Fitting a nanobody to a mixed greasy and polar patch on a bacterial protein

The target is a bacterial Next to BRCA1 central domain-containing protein, and the binder is a nanobody of 113 residues. Every structure and outcome below is computed, resting on a model's own judgment of the interface; nothing here has been measured.

The site poses a mixed chemical problem. Target residues L72, F87 and F122 offer nonpolar surface, but threonines, N70 and the acids D73 and D86 lie among them. A binder must cover the greasy parts without leaving the polar ones unsatisfied.

Target sequence: MKRLLLALAAFTLLAAPALAQDMNGSYVTLVGPSSADPGDTVTFEFYVYNGSPDAEWTTEVRFRFPETFNVLDGTYDDGGAGWSFDFSTSGDYDEYAHFIDGDGGYGEIVDGTGGTFYVTVFINPNTECGPYNLHWKQYGDEWGDPPHWIGGDLPFVMCPVATEAHTLSGVKALY

Starting nanobody: EVQLVESGGGVVQPGGSLRLSCVASRITLSNKNVAWYRQTPGNQRDWLATIFNNGYTTYADSVKGRFTVSRDNAKNTVYLQMNSLRPEDTALYYCRDTNNNYWGQGTLVTVSS

Backbone model:
């Protein structure tokens, strides 16, 4: 594999296209964790903010994970929203957690507000160390001008450098 | 029609044990990821444990060390062994074929003194 020059290009490609979108101002923050080790089971905490300038409300949130991250569950804490949760395990190349506002109109994220979502994932023990992205999308209710979605990437690191005191032999093993 | 049927629920004292069974008909569980969940009225469903088609298992922190998921392919059955039960384990317990998104109807576990 003599052509691994894309390591630099891959990092520069983390920026999502910043096209004009009416969900503009909306974002997702990874509250944590921002790193893990192979074989871990992790619960990711995401804060989803709707900053739509056109009073478009969020009706769907998707989180997409690297292939070796297996989605197990999703929950939320956003003041009584009636989200339904699903995830794909059908052998498609996309592992995603999918929150859809259920019928009844109680669970939408109103512009200028946010909600918290939790996704639990098992990370295969054979997952390689290094940088990864968690992908997200927010879909609106199609009020106002298109486009009615926004997306982005959240950096995540497999096998982080130890941040606590360890023996020098332990640190040398990482390098 | 595909069915997953849970059984083995009941009333047990704190510290006791139960074994739940998830039996499938019209599908084969041996090549499926099968998970256990529980739910109390008015609350979101909680994931507990998964056994993957390759034999890997993983557990929620709240049950790790107390619950064990296992599979018997000859009986087309997935089990949840629950030990050291606590009152907060009282719930309706479901199994799920996560590959095809089939759910069972649930079996009730009540832990009370």
């Amino acid at each position: 594999m003599k052509r691994l020059l894309l390591a630099l290009a891959a990092f520069t490609l983390l920026a999502a296209p910043a096209l004009a979108q009416d969900m503009n101002g909306s974002y997702v923050t990874l509250v944590g964790p921002s790193s893990a080790d192979p074989g871990d089971t992790v619960t990711f905490e995401f804060y989803v903010y709707n900053g739509s300038p056109d009073a478009e409300w969020t009706t769907e949130v998707r989180f997409r994970f690297p292939e070796t991250f297996n989605v197990l569950d999703g929950t939320y804490d956003d003041g009584g929203a009636g989200w339904s949760f699903d995830f794909s395990t059908s052998g498609d190349y996309d592992e995603y957690a999918h929150f859809i506002d259920g019928d009844g109109g109680y669970g939408e994220i109103v512009d200028g507000t946010g909600g918290t979502f939790y996704v639990t994932v098992f990370i295969n023990p054979n997952t390689e160390c290094g940088p990864y992205n968690l992908h997200w999308k927010q879909y609106g209710d199609e009020w106002g001008d298109p486009p009615h979605w926004i997306g982005g990437d959240l950096p995540f690191v497999m096998c982080p450098v130890a941040t606590e005191a360890h023996t020098l032999s332990g640190v040398k093993a990482l390098y | 029609e595909v069915q997953l049927v849970e059984s083995g629920g009941g009333v047990v004292q704190p510290g006791g044990s139960l074994r739940l069974s998830c039996v499938a008909s019209r599908i084969t569980l041996s090549n499926k990821n099968v998970a256990w969940y529980r739910q109390t009225p008015g609350n979101q469903r909680d994931w507990l444990a998964t056994i993957f088609n390759n034999g890997y298992t993983t557990y929620a922190d709240s049950v790790k060390g107390r619950f064990t998921v296992s599979r018997d392919n000859a009986k087309n059955t997935v089990y949840l062994q629950m030990n050291s039960l606590r009152p907060e384990d009282t719930a309706l317990y479901y199994c799920r074929d996560t590959n095809n998104n089939y759910w069972g109807q649930g079996t009730l576990v009540t832990v009370s003194s």

Numbering runs sequentially along each chain, so it differs from standard antibody schemes. In the starting model, the binder's framework residues Y37, Q44 and W47 hold one side of the site, around target residues L72, D73, T75 and Y76. CDR2 residues T50, F52, Y56 and T58 cover L72, N70 and F122. CDR3 residues R96 and T98 reach D86, F87 and T89. This is the first working design, and each mutant is compared with the working design of its moment.

1. The first mutant carries N101V. N101 sits late in the binder's CDR3, where it makes only slight contact with the target's D86. With this swap, predicted binding deteriorates relative to the working design, which stays as it was. The model finds no reliable placement for V101. A likely reason is that valine, being nonpolar, has nothing to offer an acid.

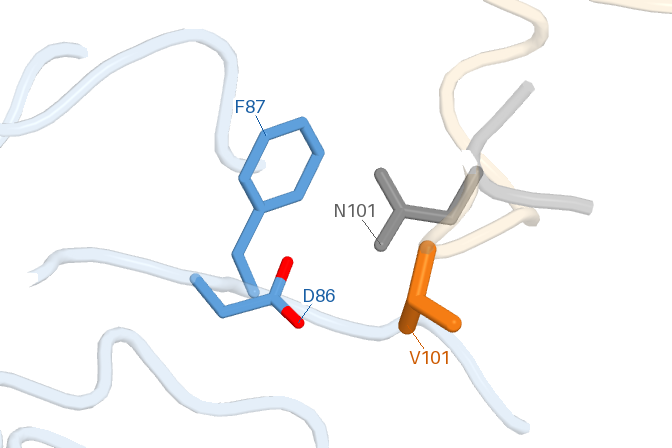
Close-up of N101V near target residues D86 and F87, with the old side chain gray, the new one orange and the target blue. These views use one predicted model apiece and draw its polar contacts as dashes; some don't hold up in repeat predictions, and the text doesn't count them.

2. The next mutant pairs Y56L in CDR2 with T98Q in CDR3. Y56 lies against the target's F122; T98 rests on F87, and its backbone hydrogen-bonds to T89. Predicted affinity for the target is lower than the working design's, so neither swap is kept. Neither new residue is placed with confidence. The pair trades away an aromatic ring and adds length at 98, and the result cannot say which matters.

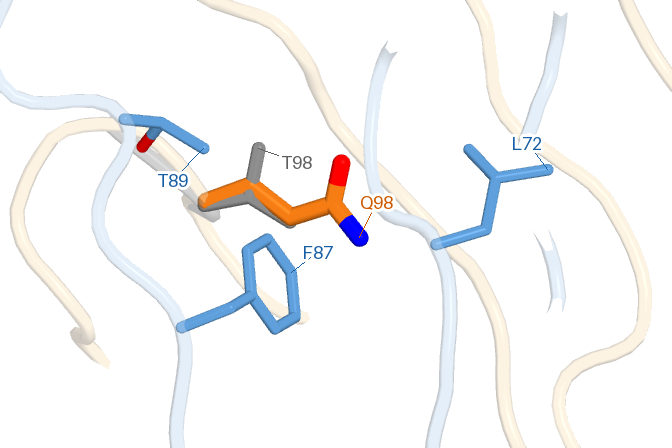
T98Q laid onto the earlier design's pose, with target residues L72, F87 and T89.

3. F52Y changes a CDR2 residue whose ring packs against target residues N70 and F122. Tyrosine is phenylalanine plus one hydroxyl. For predicted binding to the target, the swap is severely harmful, and F52 remains. Y52 has no dependable pose. The added hydroxyl may be poorly accommodated on a largely nonpolar contact, though the contacts alone do not show why the loss is so large.

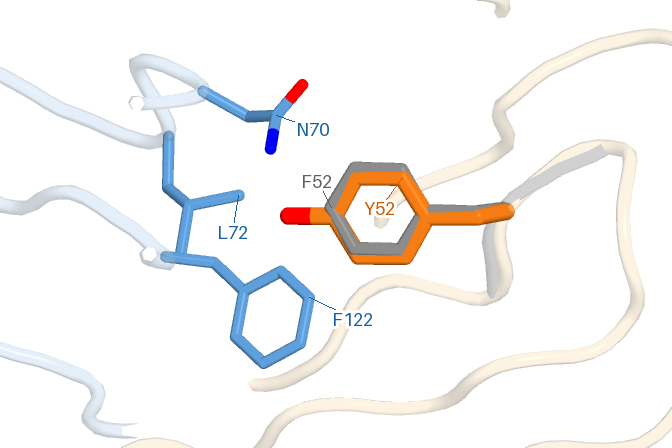
F52Y laid onto the earlier design's pose, with target residues N70, L72 and F122.

4. T98Y returns to the CDR3 position that touches F87 and makes the backbone hydrogen bond to T89, this time as a single swap. As far as predicted binding goes, it is detrimental, and T98 stays. The model cannot settle where Y98 goes. Tyrosine is much larger than threonine, so crowding is a reasonable guess.

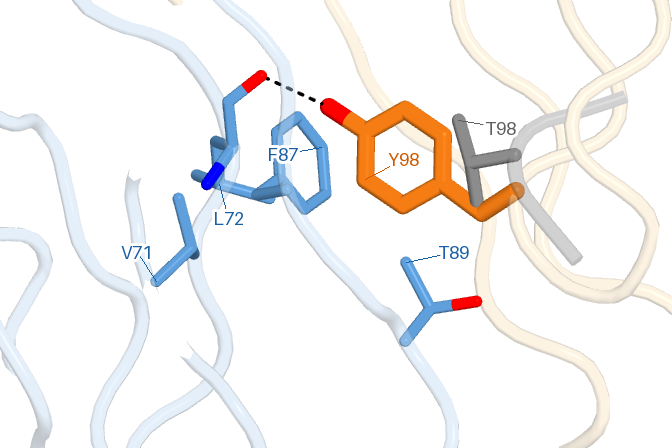
Close-up of T98Y with target residues V71, L72, F87 and T89.

5. T98D tests the same position with a small but charged side chain in place of the threonine that meets F87 and T89. Relative to the working design, predicted binding deteriorates sharply, and the swap is dropped. D98 gets no trustworthy placement. A negative charge probably sits badly against the nonpolar ring of F87.

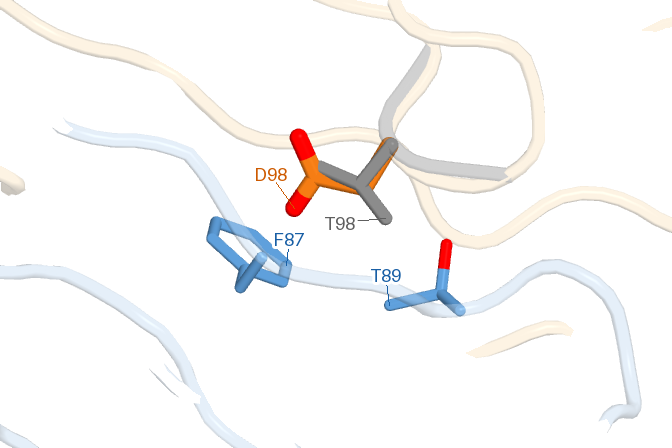
T98D laid onto the earlier design's pose, with target residues F87 and T89.

6. This mutant combines T98N and N99D, neighbors in CDR3. T98 has the F87 and T89 contacts already described, while N99 only grazes T89. Predicted affinity is higher than the working design's, and both swaps are carried forward. N98 preserves the packing on F87 and the backbone hydrogen bond to T89, D99 gains a hydrogen bond to T89, and the binder's R96 adds one to the backbone of F87. The extra polar contacts are a plausible source of the gain, but the two swaps were not separated.

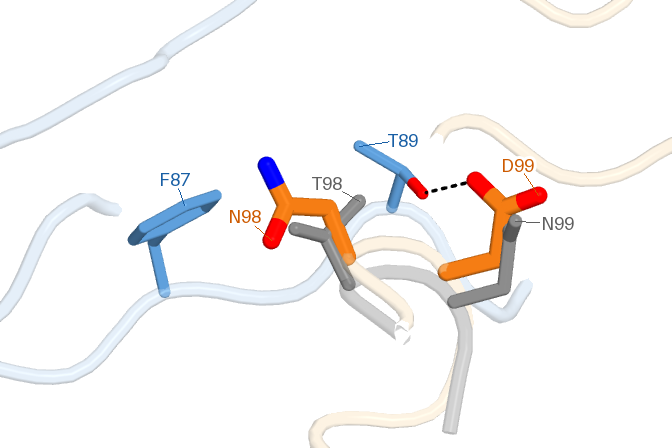
Close-up of T98N and N99D with target residues F87 and T89.

7. Y56F and T58F arrive together in CDR2. Y56 packs on the target's F122; T58 also packs there and hydrogen-bonds to T41. For predicted binding to the target, the pair is very harmful, and the working design keeps Y56 and T58. Neither phenylalanine is confidently posed. Phenylalanine is far bulkier than threonine, so crowding at 58 is one possible cause, though Y56F could contribute.

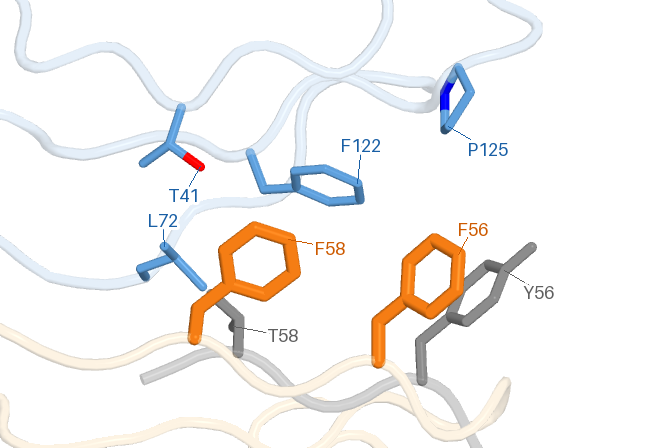
Close-up of Y56F and T58F with target residues T41, L72, F122 and P125.

8. Y56R and D99G change CDR2 and CDR3 at once. Y56 lies on F122, and D99 holds its hydrogen bond to T89. As far as predicted binding goes, the combination is strongly detrimental, and both swaps are discarded. The model commits to no position for R56 or G99. Glycine has no side chain with which to keep the bond to T89, but arginine replaces an aromatic ring at the same time, so the blame cannot be divided.

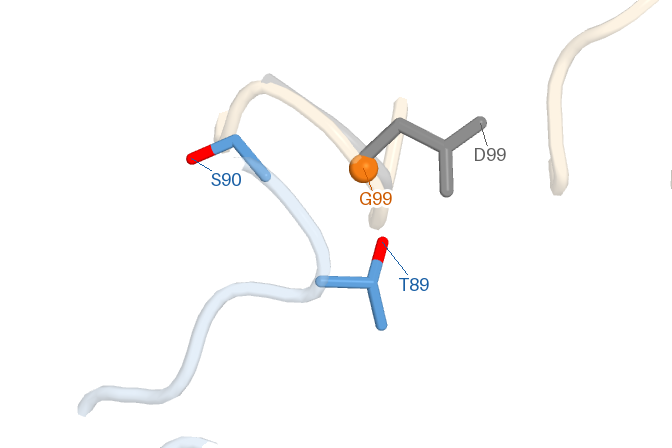
D99G laid onto the earlier design's pose, with target residues T89 and S90.

9. F52L replaces the CDR2 ring, which in the current working design packs on target residues N70, L72 and F122, with a smaller, non-aromatic side chain. Relative to that design, predicted binding deteriorates greatly, so F52 is retained. L52 has no confident placement. Leucine is still nonpolar, and the contacts do not explain so large a drop.

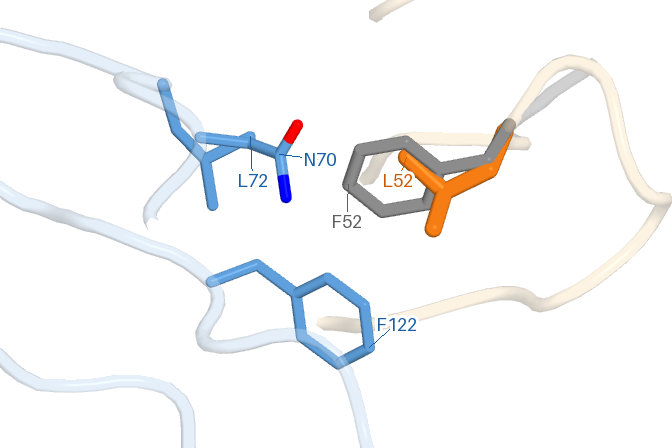
F52L laid onto the earlier design's pose, with target residues N70, L72 and F122.

10. F52W goes the other way, enlarging the aromatic side chain that meets N70, L72 and F122. Predicted affinity is far lower than the working design's, and the tryptophan is not kept. Its pose is unresolved. Tryptophan keeps the aromatic character, so its extra bulk is the likelier difficulty.

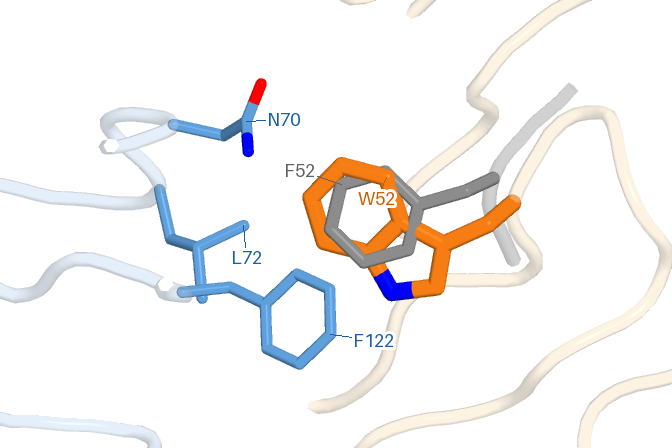
Close-up of F52W with target residues N70, L72 and F122.

11. T58V exchanges a CDR2 threonine for a nonpolar residue of almost the same size. T58 hydrogen-bonds to the target's T41 and packs on F122. For predicted binding to the target, the swap is beneficial, and V58 joins the working design. V58 packs on both L72 and F122. The bond to T41 disappears, as does the packing of the binder's W47 on T41. Nonpolar contact with L72 and F122 probably outweighs what is lost.

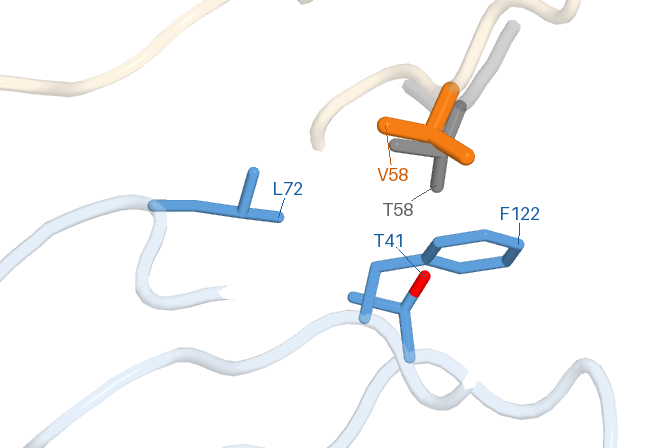
Close-up of T58V with target residues T41, L72 and F122.

12. F52L is tried again, now beside V58. Here F52 packs on target residues N70 and F122. As far as predicted binding goes, the swap is neutral: the mutant is about level with the working design, which keeps F52. L52 touches the same two residues, and the binder's Y56 gains contact with P125. With the contacts preserved, little change is unsurprising. The same swap fared much worse before T58V, a reminder that a mutation's effect can depend on its background.

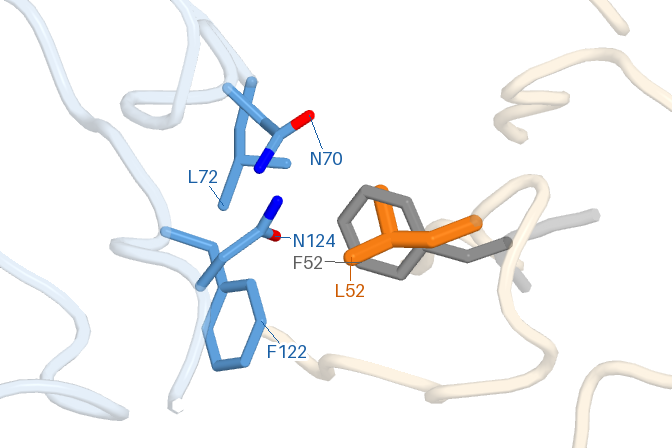
Close-up of F52L beside V58, with target residues N70, L72, F122 and N124.

13. R96L alters a CDR3 arginine that forms a salt bridge with the target's D86, hydrogen-bonds to the backbone of F87 and packs on F87's side chain. Relative to the working design, predicted binding deteriorates severely, and R96 stays. L96 makes no lasting contact with the target. Leucine has no charge to pair with D86, which likely accounts for much of the loss.

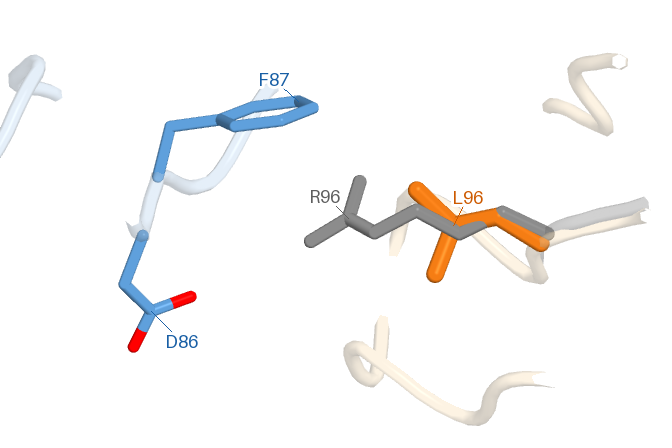
Close-up of R96L with target residues D86 and F87.

14. R96V tests a shorter nonpolar side chain at the same place, against the same salt bridge, hydrogen bond and packing. Predicted affinity is much lower than the working design's, and the arginine is again retained. V96 holds no stable target contact, and the binder's N101 also loses a hydrogen bond to D86. As with leucine, the missing positive charge is the simplest explanation.

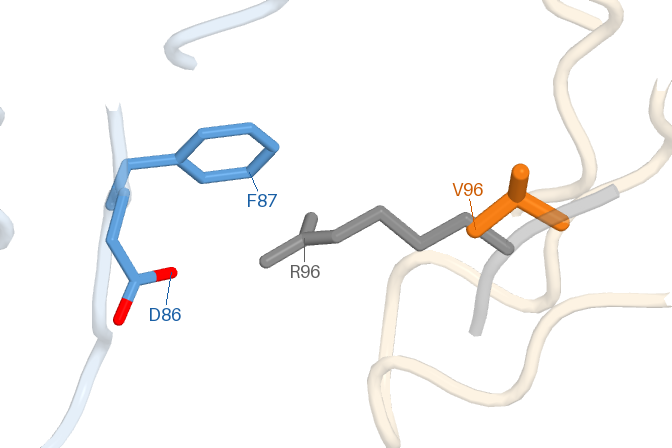
Close-up of R96V with target residues D86 and F87.

15. V58Q puts a longer, polar side chain where V58 packs on the target's L72 and F122. For predicted binding to the target, the swap is very harmful, and V58 remains. Q58 is not placed reliably. A polar amide is probably a poor partner for this nonpolar surface.

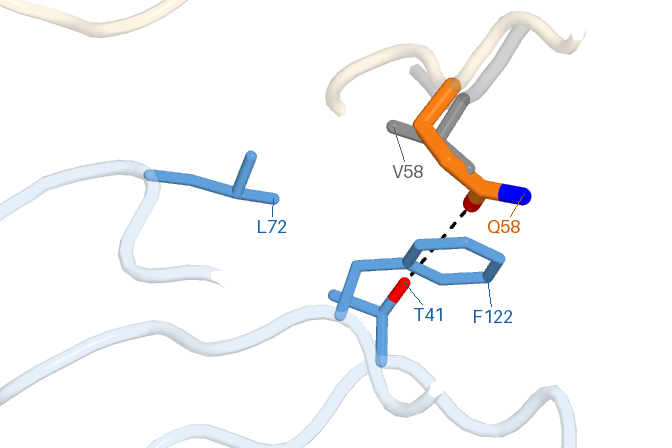
Close-up of V58Q with target residues T41, L72 and F122.

16. V58W and N98W install two large aromatics together. V58 covers L72 and F122 from CDR2, while N98 lies on F87 from CDR3. As far as predicted binding goes, the pair is heavily detrimental, and neither is adopted. Both tryptophans lack a confident pose. Each is far larger than the residue it replaces, so crowding is plausible at either site, or both.

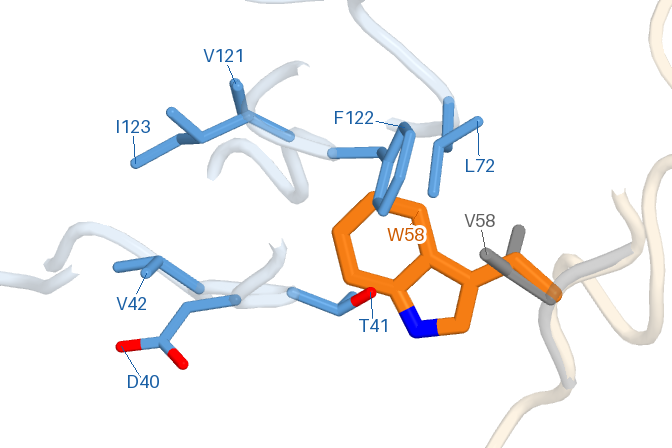
V58W laid onto the earlier design's pose, with target residues D40, T41, V42, L72, V121, F122 and I123.

17. N101R revisits the end of CDR3. In the current working design, N101 hydrogen-bonds to the target's D86. Relative to that design, predicted binding improves greatly, and R101 is carried forward. R101 forms a salt bridge with D86 and packs on F87, S88 and Y93. Elsewhere in the binder, N33 gains a hydrogen bond to T89, and the backbone of N98 bonds more extensively with T89. A positive charge facing an acid is the likely core of the gain.

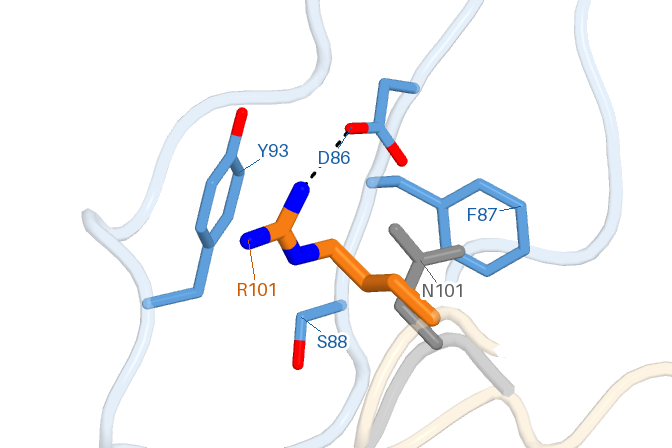
Close-up of N101R with target residues D86, F87, S88 and Y93.

The N101R mutant is the best design overall, predicted to be far better than the start. It carries T58V, T98N, N99D and N101R.

Final nanobody: EVQLVESGGGVVQPGGSLRLSCVASRITLSNKNVAWYRQTPGNQRDWLATIFNNGYTVYADSVKGRFTVSRDNAKNTVYLQMNSLRPEDTALYYCRDNDNRYWGQGTLVTVSS

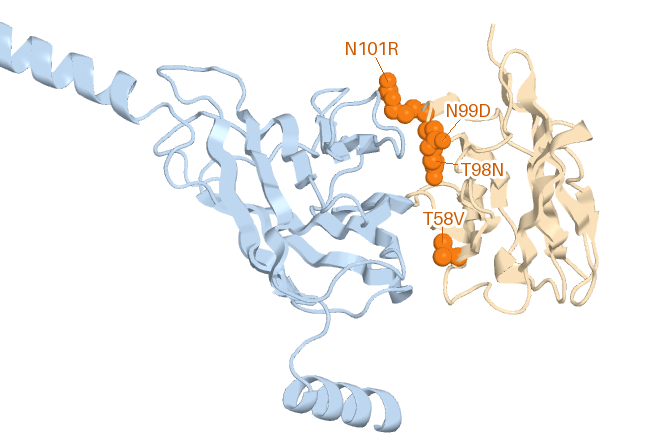
The whole final complex, with the target pale blue, the binder pale orange and the changed side chains as orange spheres.

What does this target want from a binder? The predictions favor positive charge near the target's D86. R96 should stay, since both nonpolar replacements cost dearly, and position 101 favors arginine over asparagine and asparagine over valine.

Against L72 and F122, position 58 favors a compact nonpolar side chain. Valine beats threonine and glutamine does badly; phenylalanine and tryptophan also fail, though only in pairs. At 52, phenylalanine is the safe choice: tyrosine and tryptophan are best avoided, and leucine holds level only beside V58. Y56 is worth keeping, but more tentatively, because every change there came with another.

Near F87 and T89, position 98 favors a small, uncharged polar residue. Aspartate and tyrosine lose ground there, as do glutamine and tryptophan in paired swaps. D99 suits T89 in the model, though its own share of the benefit was never isolated. Framework residues Y37, Q44 and W47 carry contacts throughout but were never varied, so keeping them is caution rather than a tested lesson.